User: What is the target, and where does this minibinder sit on it?

Target sequence: MSLLFGTAGRIGNDKALRQLQDFLLEGEEILLAFKVVRDVHALTTRRILSLNVQGVTGSKKELRTIPWSKVSAFSIESAGTFDMDAELKLYVSGLAPIEIKLDKGTPFAEVQRVLAQRVAG

Starting binder: DEFEKLFLIFEDFVQNDAGGPDEDFQDFVNASLRYAKSPEARRFAEELIPLGRRIHRARRAAQ

Modelled complex:
Amino acid sequence: MSLLFGTAGRIGNDKALRQLQDFLLEGEEILLAFKVVRDVHALTTRRILSLNVQGVTGSKKELRTIPWSKVSAFSIESAGTFDMDAELKLYVSGLAPIEIKLDKGTPFAEVQRVLAQRVAG
Amino acid sequence: DEFEKLFLIFEDFVQNDAGGPDEDFQDFVNASLRYAKSPEARRFAEELIPLGRRIHRARRAAQ
């Protein structure tokens, strides 16, 4: 279970919603969204929701849910220099740590804030 | 490989773009440049980006 097949880039929540709305629960909102090539990852009010897009035309799709209650810790590690990607680690109960490379254009303070609210809040 | 990722990013944009705000096109540009590391891949991205812009603008104008 890995999100390491590329670098995650921030996308607008309305754009992510167009691809994810059929899978959201009543009252569930997207807080931040990212794209890795064709894959969509959303931090929502309920969970981390991922849509893996497969096949030549993108006709095959896989959904994955990680509830916030199962995320025990996280870290965001930057290289400490400008124009460098950062790495997010999520520690999920019963799973190997999930490692996500965040594009250098990512608003890291916002990502940290949202994760802290969901994991620690 | 870089060329395959660039092609998939372009296909995804063509399939999903609705002619919305310019930010949607900029997301496509940023995604393309993220994976265009080699000079050859960069040249390929620079060919695809104008095509994406034309598609985006045409779809926006049709609204």

Expert: It is a bacterial Pleckstrin homology domain-containing protein from Parvularcula, possibly just one domain of it. The site includes the target's Phe5 to Gly12 stretch, the loop residues Val37, Val56 and Thr57, and the basic Lys15, Arg18, Lys35 and Arg38. The binder meets it with two helices. All structures and binding changes here are computed predictions, not measurements.

User: What does D12G do? Binder Asp12, in the first helix, forms a salt bridge with target Lys35 and lies against Arg38.

Expert: Predicted affinity falls, and the mutant has no reliable pose. Glycine removes the charge and may also loosen the helix.

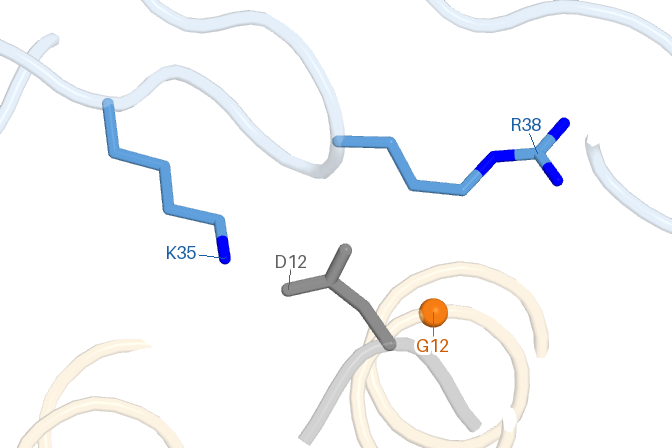
D12G beside target Lys35 and Arg38, with the old side chain gray, the new one orange and target residues blue. In every panel, a dashed line is a polar contact in that particular model; a bond that most other predictions lack is treated as absent in the text.

User: And D24N? Asp24, in the binder's second helix, pairs with target Arg18.

Expert: The predicted effect is negative, with the binder's placement uncertain. Asparagine is similar in size but neutral, so the charge probably matters.

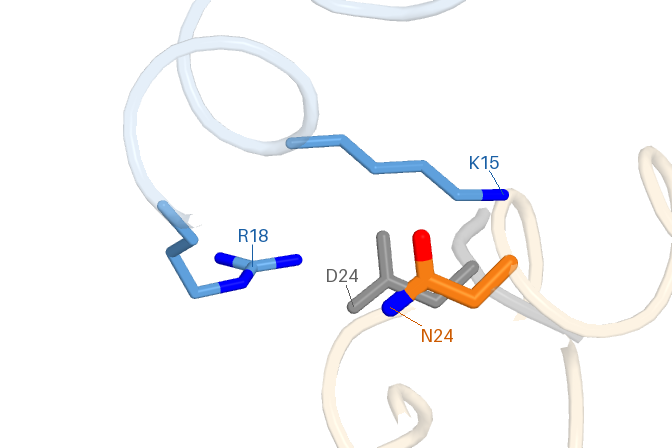
D24N with target Lys15 and Arg18.

User: What about D12R, at the aspartate that pairs with target Lys35?

Expert: It is expected to be a weaker binder, and no trustworthy pose emerges. Arginine would plausibly be repelled by the target's Lys35 and Arg38.

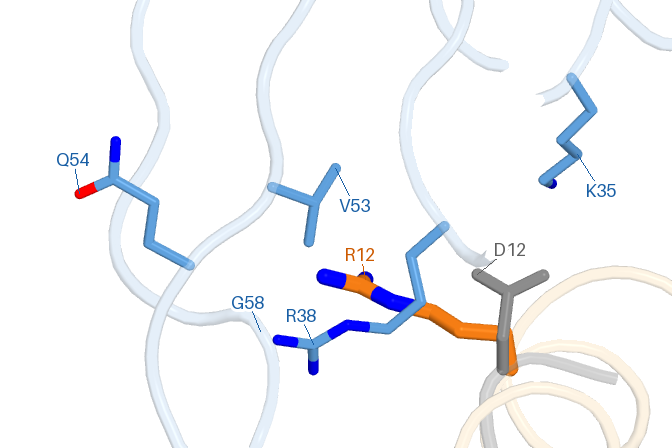
D12R laid onto the earlier design's pose, with target Lys35, Arg38, Val53, Gln54 and Gly58.

User: How about Y35E? Binder Tyr35 touches target Gly6 and Val37 and hydrogen bonds to the Thr7 backbone.

Expert: Predicted affinity rises sharply, making this the incumbent. Glu35 keeps the Gly6 contact and the Thr7 bond while giving up Val37. Binder Arg34 loses its salt bridge with target Asp103 but now bonds to the Thr7 backbone and touches Gly9, and binder Glu11 pairs with target Arg38. A carboxylate accepts hydrogen bonds well and may seat the helix better along this exposed backbone.

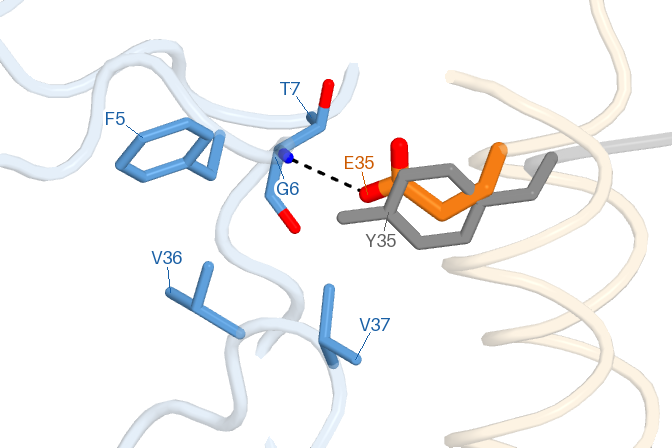
Y35E with target Phe5, Gly6, Thr7, Val36 and Val37.

User: What does D12F do, putting a ring where the aspartate meets target Lys35 and Arg38?

Expert: It is predicted to be very harmful, leaving no dependable pose. Glycine, arginine and phenylalanine all lack the negative charge, which is the likeliest common cause.

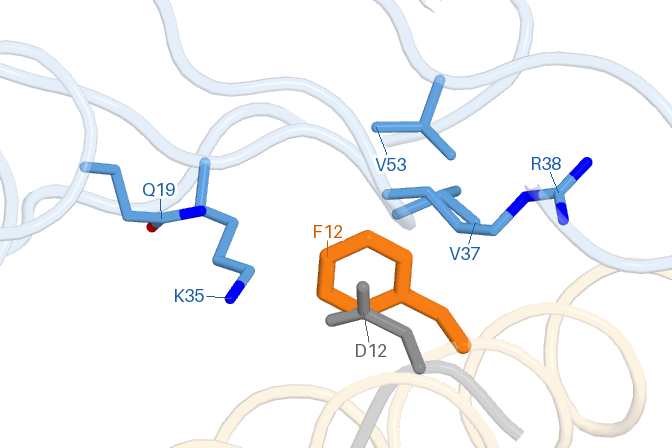
D12F with target Gln19, Lys35, Val37, Arg38 and Val53.

User: And E35R, at the glutamate touching target Gly6 and bonded to Thr7?

Expert: Predicted affinity falls steeply, and the complex is not modelled with confidence. Arginine's side chain donates hydrogen bonds, whereas this backbone probably needs an acceptor.

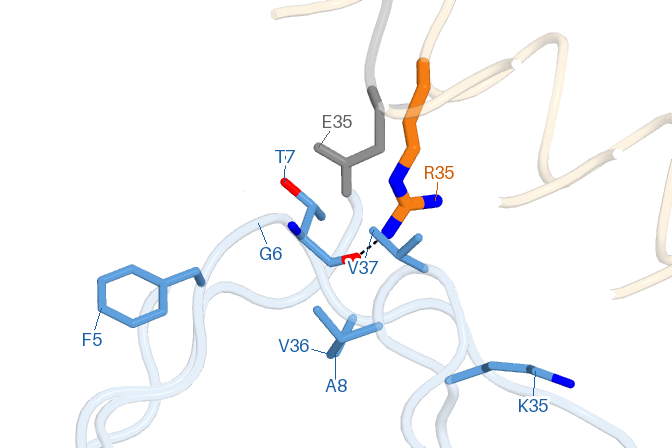
E35R with target Phe5 through Ala8 and Lys35 through Val37.

User: What about R34L with E35Q? Binder Arg34 bonds to the backbone of target Thr7 and Lys35 and touches Thr7, Ala8, Gly9 and Asp103. Glu35 holds Gly6 and Thr7.

Expert: This mutant is expected to be a much weaker binder, with no settled pose. Leucine cannot make arginine's hydrogen bonds and glutamine lacks the charge, but neither edit can be blamed alone.

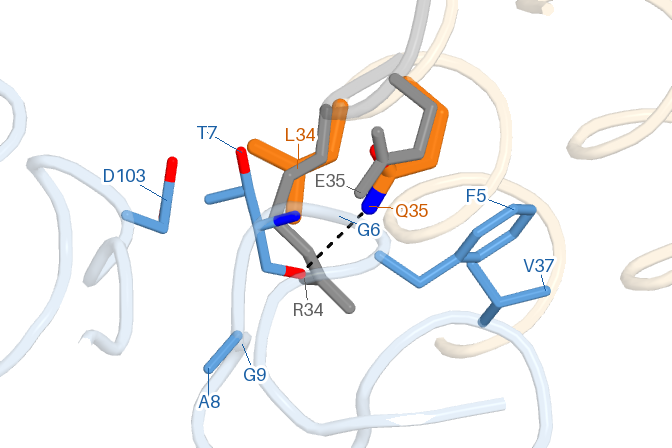
R34L and E35Q with target Phe5 through Gly9, Val37 and Asp103.

User: How does K5L fare? Binder Lys5 rests on target Phe5 and Val37 and bonds to the Phe5 backbone.

Expert: The predicted effect is strongly negative. Leu5 touches only Val37, and binder Glu11 loses its bridge to target Arg38. Lysine may suit this spot by offering both a greasy stem and a polar tip.

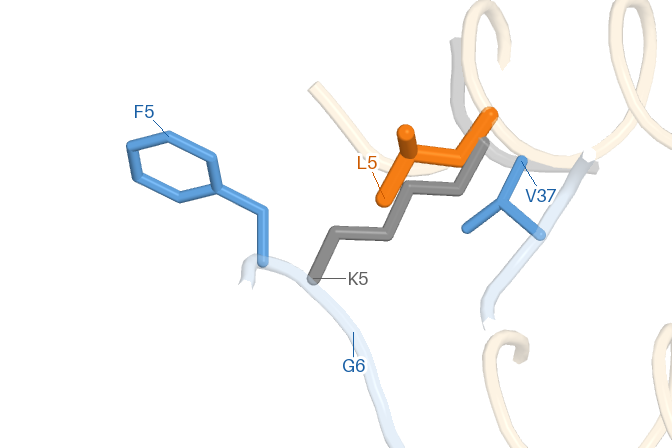
K5L with target Phe5, Gly6 and Val37.

User: And L8E? Binder Leu8 lies against target Arg38.

Expert: Predicted affinity drops a long way. Glu8 still touches Arg38 but forms no salt bridge. The contacts explain little, though burying a charge in place of a nonpolar side chain could be costly.

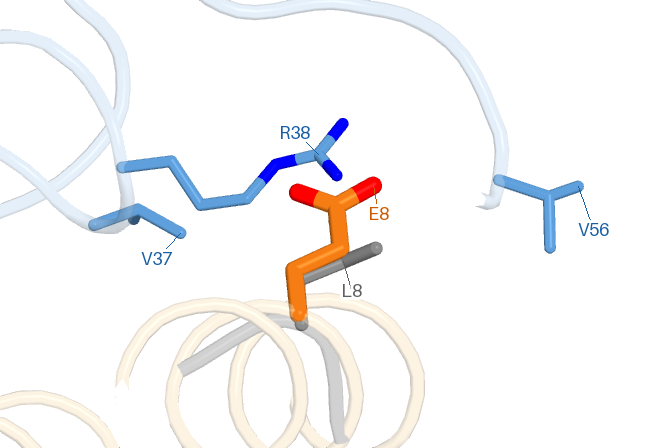
L8E with target Val37, Arg38 and Val56.

User: What about R34M alone, at the arginine bonded to the backbone of target Thr7 and Lys35?

Expert: It is predicted to be harmful. Met34 reaches target Gly9 and Asp103 but makes neither backbone bond, suggesting that length alone is not enough.

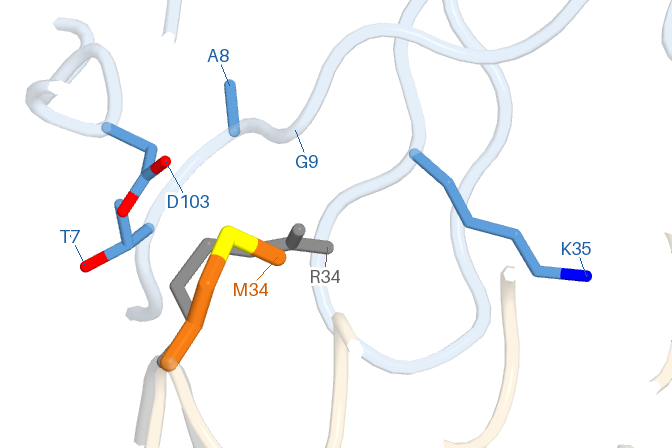
R34M with target Thr7, Ala8, Gly9, Lys35 and Asp103.

User: And R34S, a small polar residue in place of those same backbone contacts?

Expert: A weaker binder is expected. Ser34 touches target Thr7 and hydrogen bonds to Asp103, yet like methionine it misses the backbone bonds, which seem to be arginine's advantage.

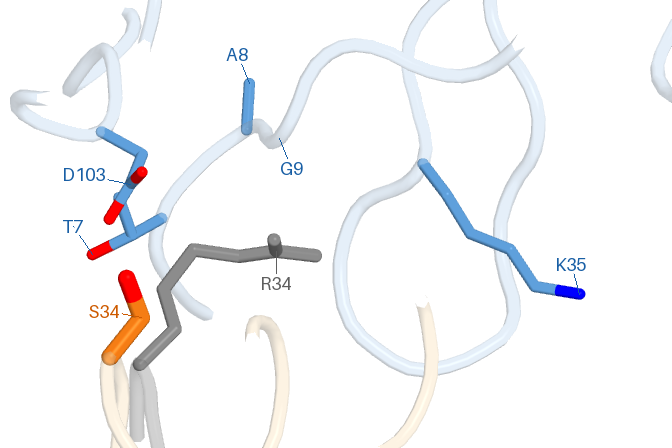
R34S with target Thr7, Ala8, Gly9, Lys35 and Asp103.

User: What does E35A do to the glutamate's hold on target Gly6 and Thr7?

Expert: The predicted effect is heavily negative, and the pose becomes uncertain. Glutamate's gain therefore seems to come from its carboxylate, beyond simply removing tyrosine's bulk.

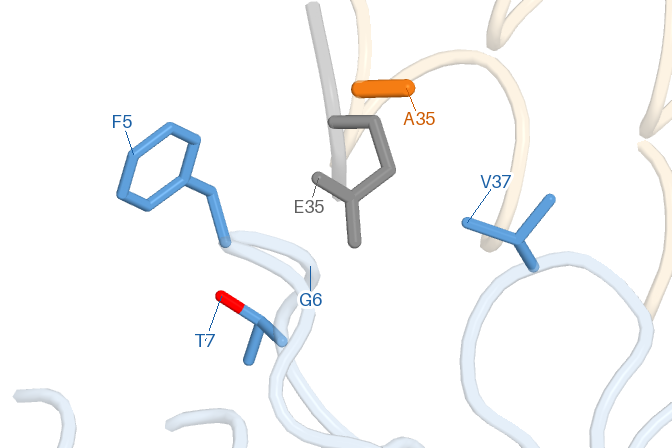
E35A with target Phe5, Gly6, Thr7 and Val37.

User: How about D27A? Binder Asp27 forms a salt bridge with target Lys15.

Expert: Predicted affinity falls. Ala27 makes no lasting contact, and binder Asp17 pairs with Lys15 instead, apparently without making up the loss. Binder Glu11 also lets go of target Arg38, and binder Arg34 of target Gly9.

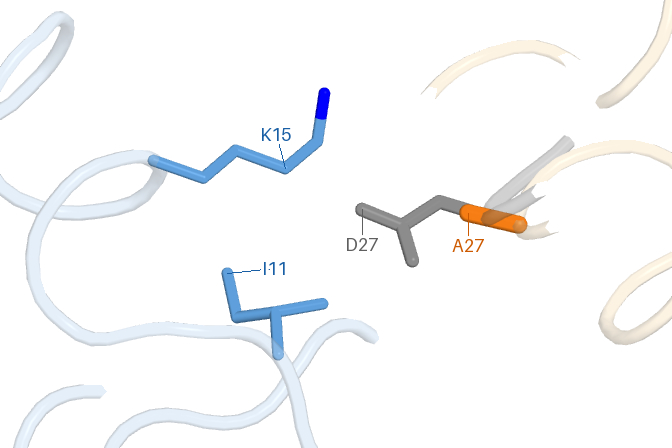
D27A with target Ile11 and Lys15.

User: And Q15R? Binder Gln15 hydrogen bonds to the backbone of target Thr57.

Expert: This edit is predicted to be helpful and gives a new incumbent. Arg15 keeps the bond and also lies against Thr57, so its longer side chain may cover that loop better. Binder Asp17 now pairs with target Lys15, which binder Asp24 also touches. The bridge from binder Glu11 to target Arg38 goes, so it seems dispensable.

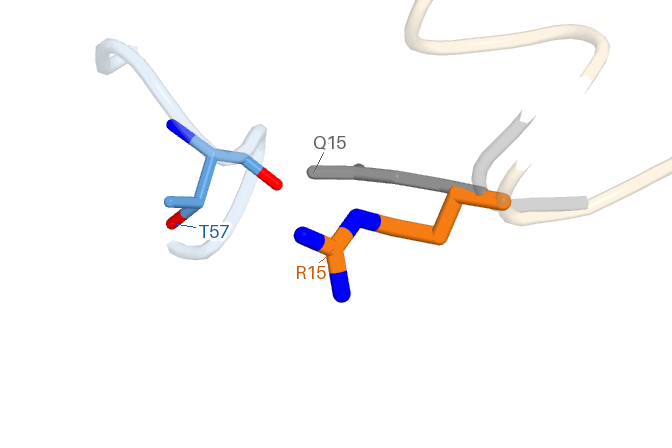
Q15R with target Thr57.

User: What about L8F, at the leucine against target Arg38?

Expert: It is predicted to be harmless but no real gain, so the incumbent stays. Phe8 keeps Arg38 and adds target Val56. Given the glutamate result, being nonpolar probably matters more here than size.

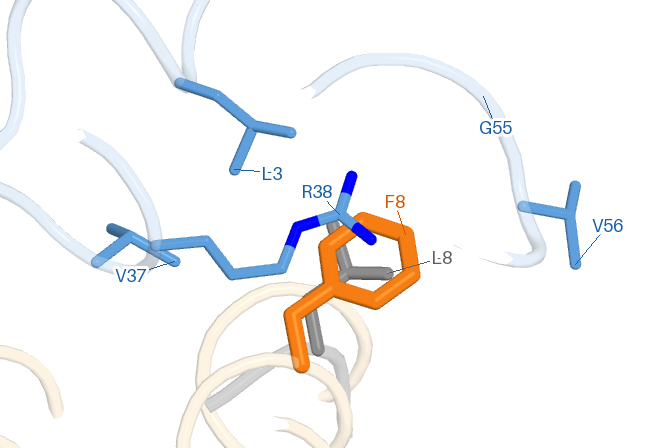
L8F with target Leu3, Val37, Arg38, Gly55 and Val56.

User: How does D17E fare? Binder Asp17 pairs with target Lys15 in the incumbent.

Expert: The mutant is expected to be a stronger binder and becomes the incumbent. Glu17 bridges both target Lys15 and Lys35, probably because the extra methylene extends its reach.

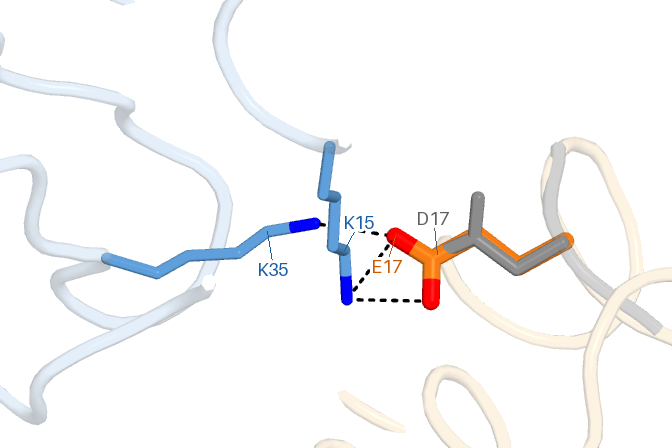
D17E with target Lys15 and Lys35.

User: And D1S with E11D? Binder Asp1 has no stable target contact, and Glu11 only grazes target Val56 and Thr57.

Expert: Predicted affinity rises, and both edits are kept. Ser1 stays clear of the target and Asp11 still only brushes that loop, while binder Arg15 settles back against Thr57. These contacts do not explain the gain, and neither edit can be credited alone.

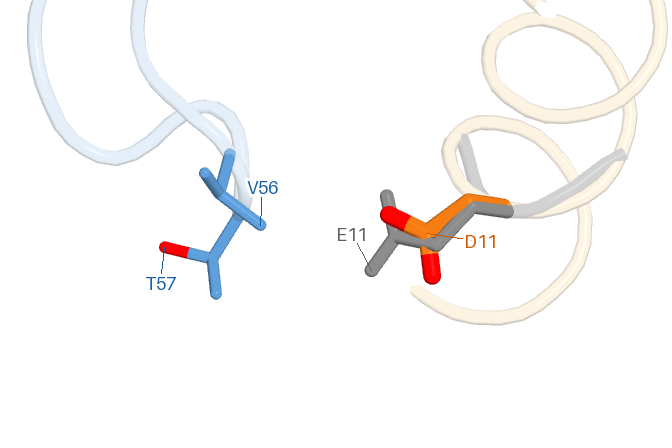
E11D with target Val56 and Thr57.

User: Which design is best overall?

Expert: That last mutant, carrying Y35E, Q15R, D17E, D1S and E11D. It is expected to be a much stronger binder than the start, and its interface is modelled with confidence.

Final binder: SEFEKLFLIFDDFVRNEAGGPDEDFQDFVNASLREAKSPEARRFAEELIPLGRRIHRARRAAQ

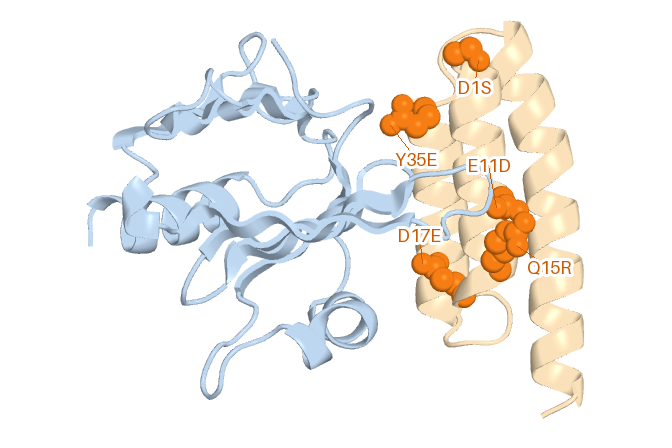
The final complex, with the target pale blue, the binder pale orange and side chains that differ from the start as orange spheres.

User: So what does this target want from a binder?

Expert: The predictions favor acids facing its basic patch: binder Asp12 at target Lys35, Glu17 reaching Lys15 and Lys35, Asp24 at Arg18 and Lys15, and Asp27 at Lys15. They also favor side chains that can bond to exposed target backbone, above all binder Glu35 and Arg34 at Thr7, along with Lys5 near Phe5 and Val37. Arginine suits binder position 15, against target Thr57, and position 8 takes leucine or phenylalanine against target Arg38.

They argue against removing the charge at binder positions 12, 24 or 27, replacing Glu35 or Arg34, and trading Lys5 for leucine. An acid is also disfavored at position 8, even with a target arginine beside it.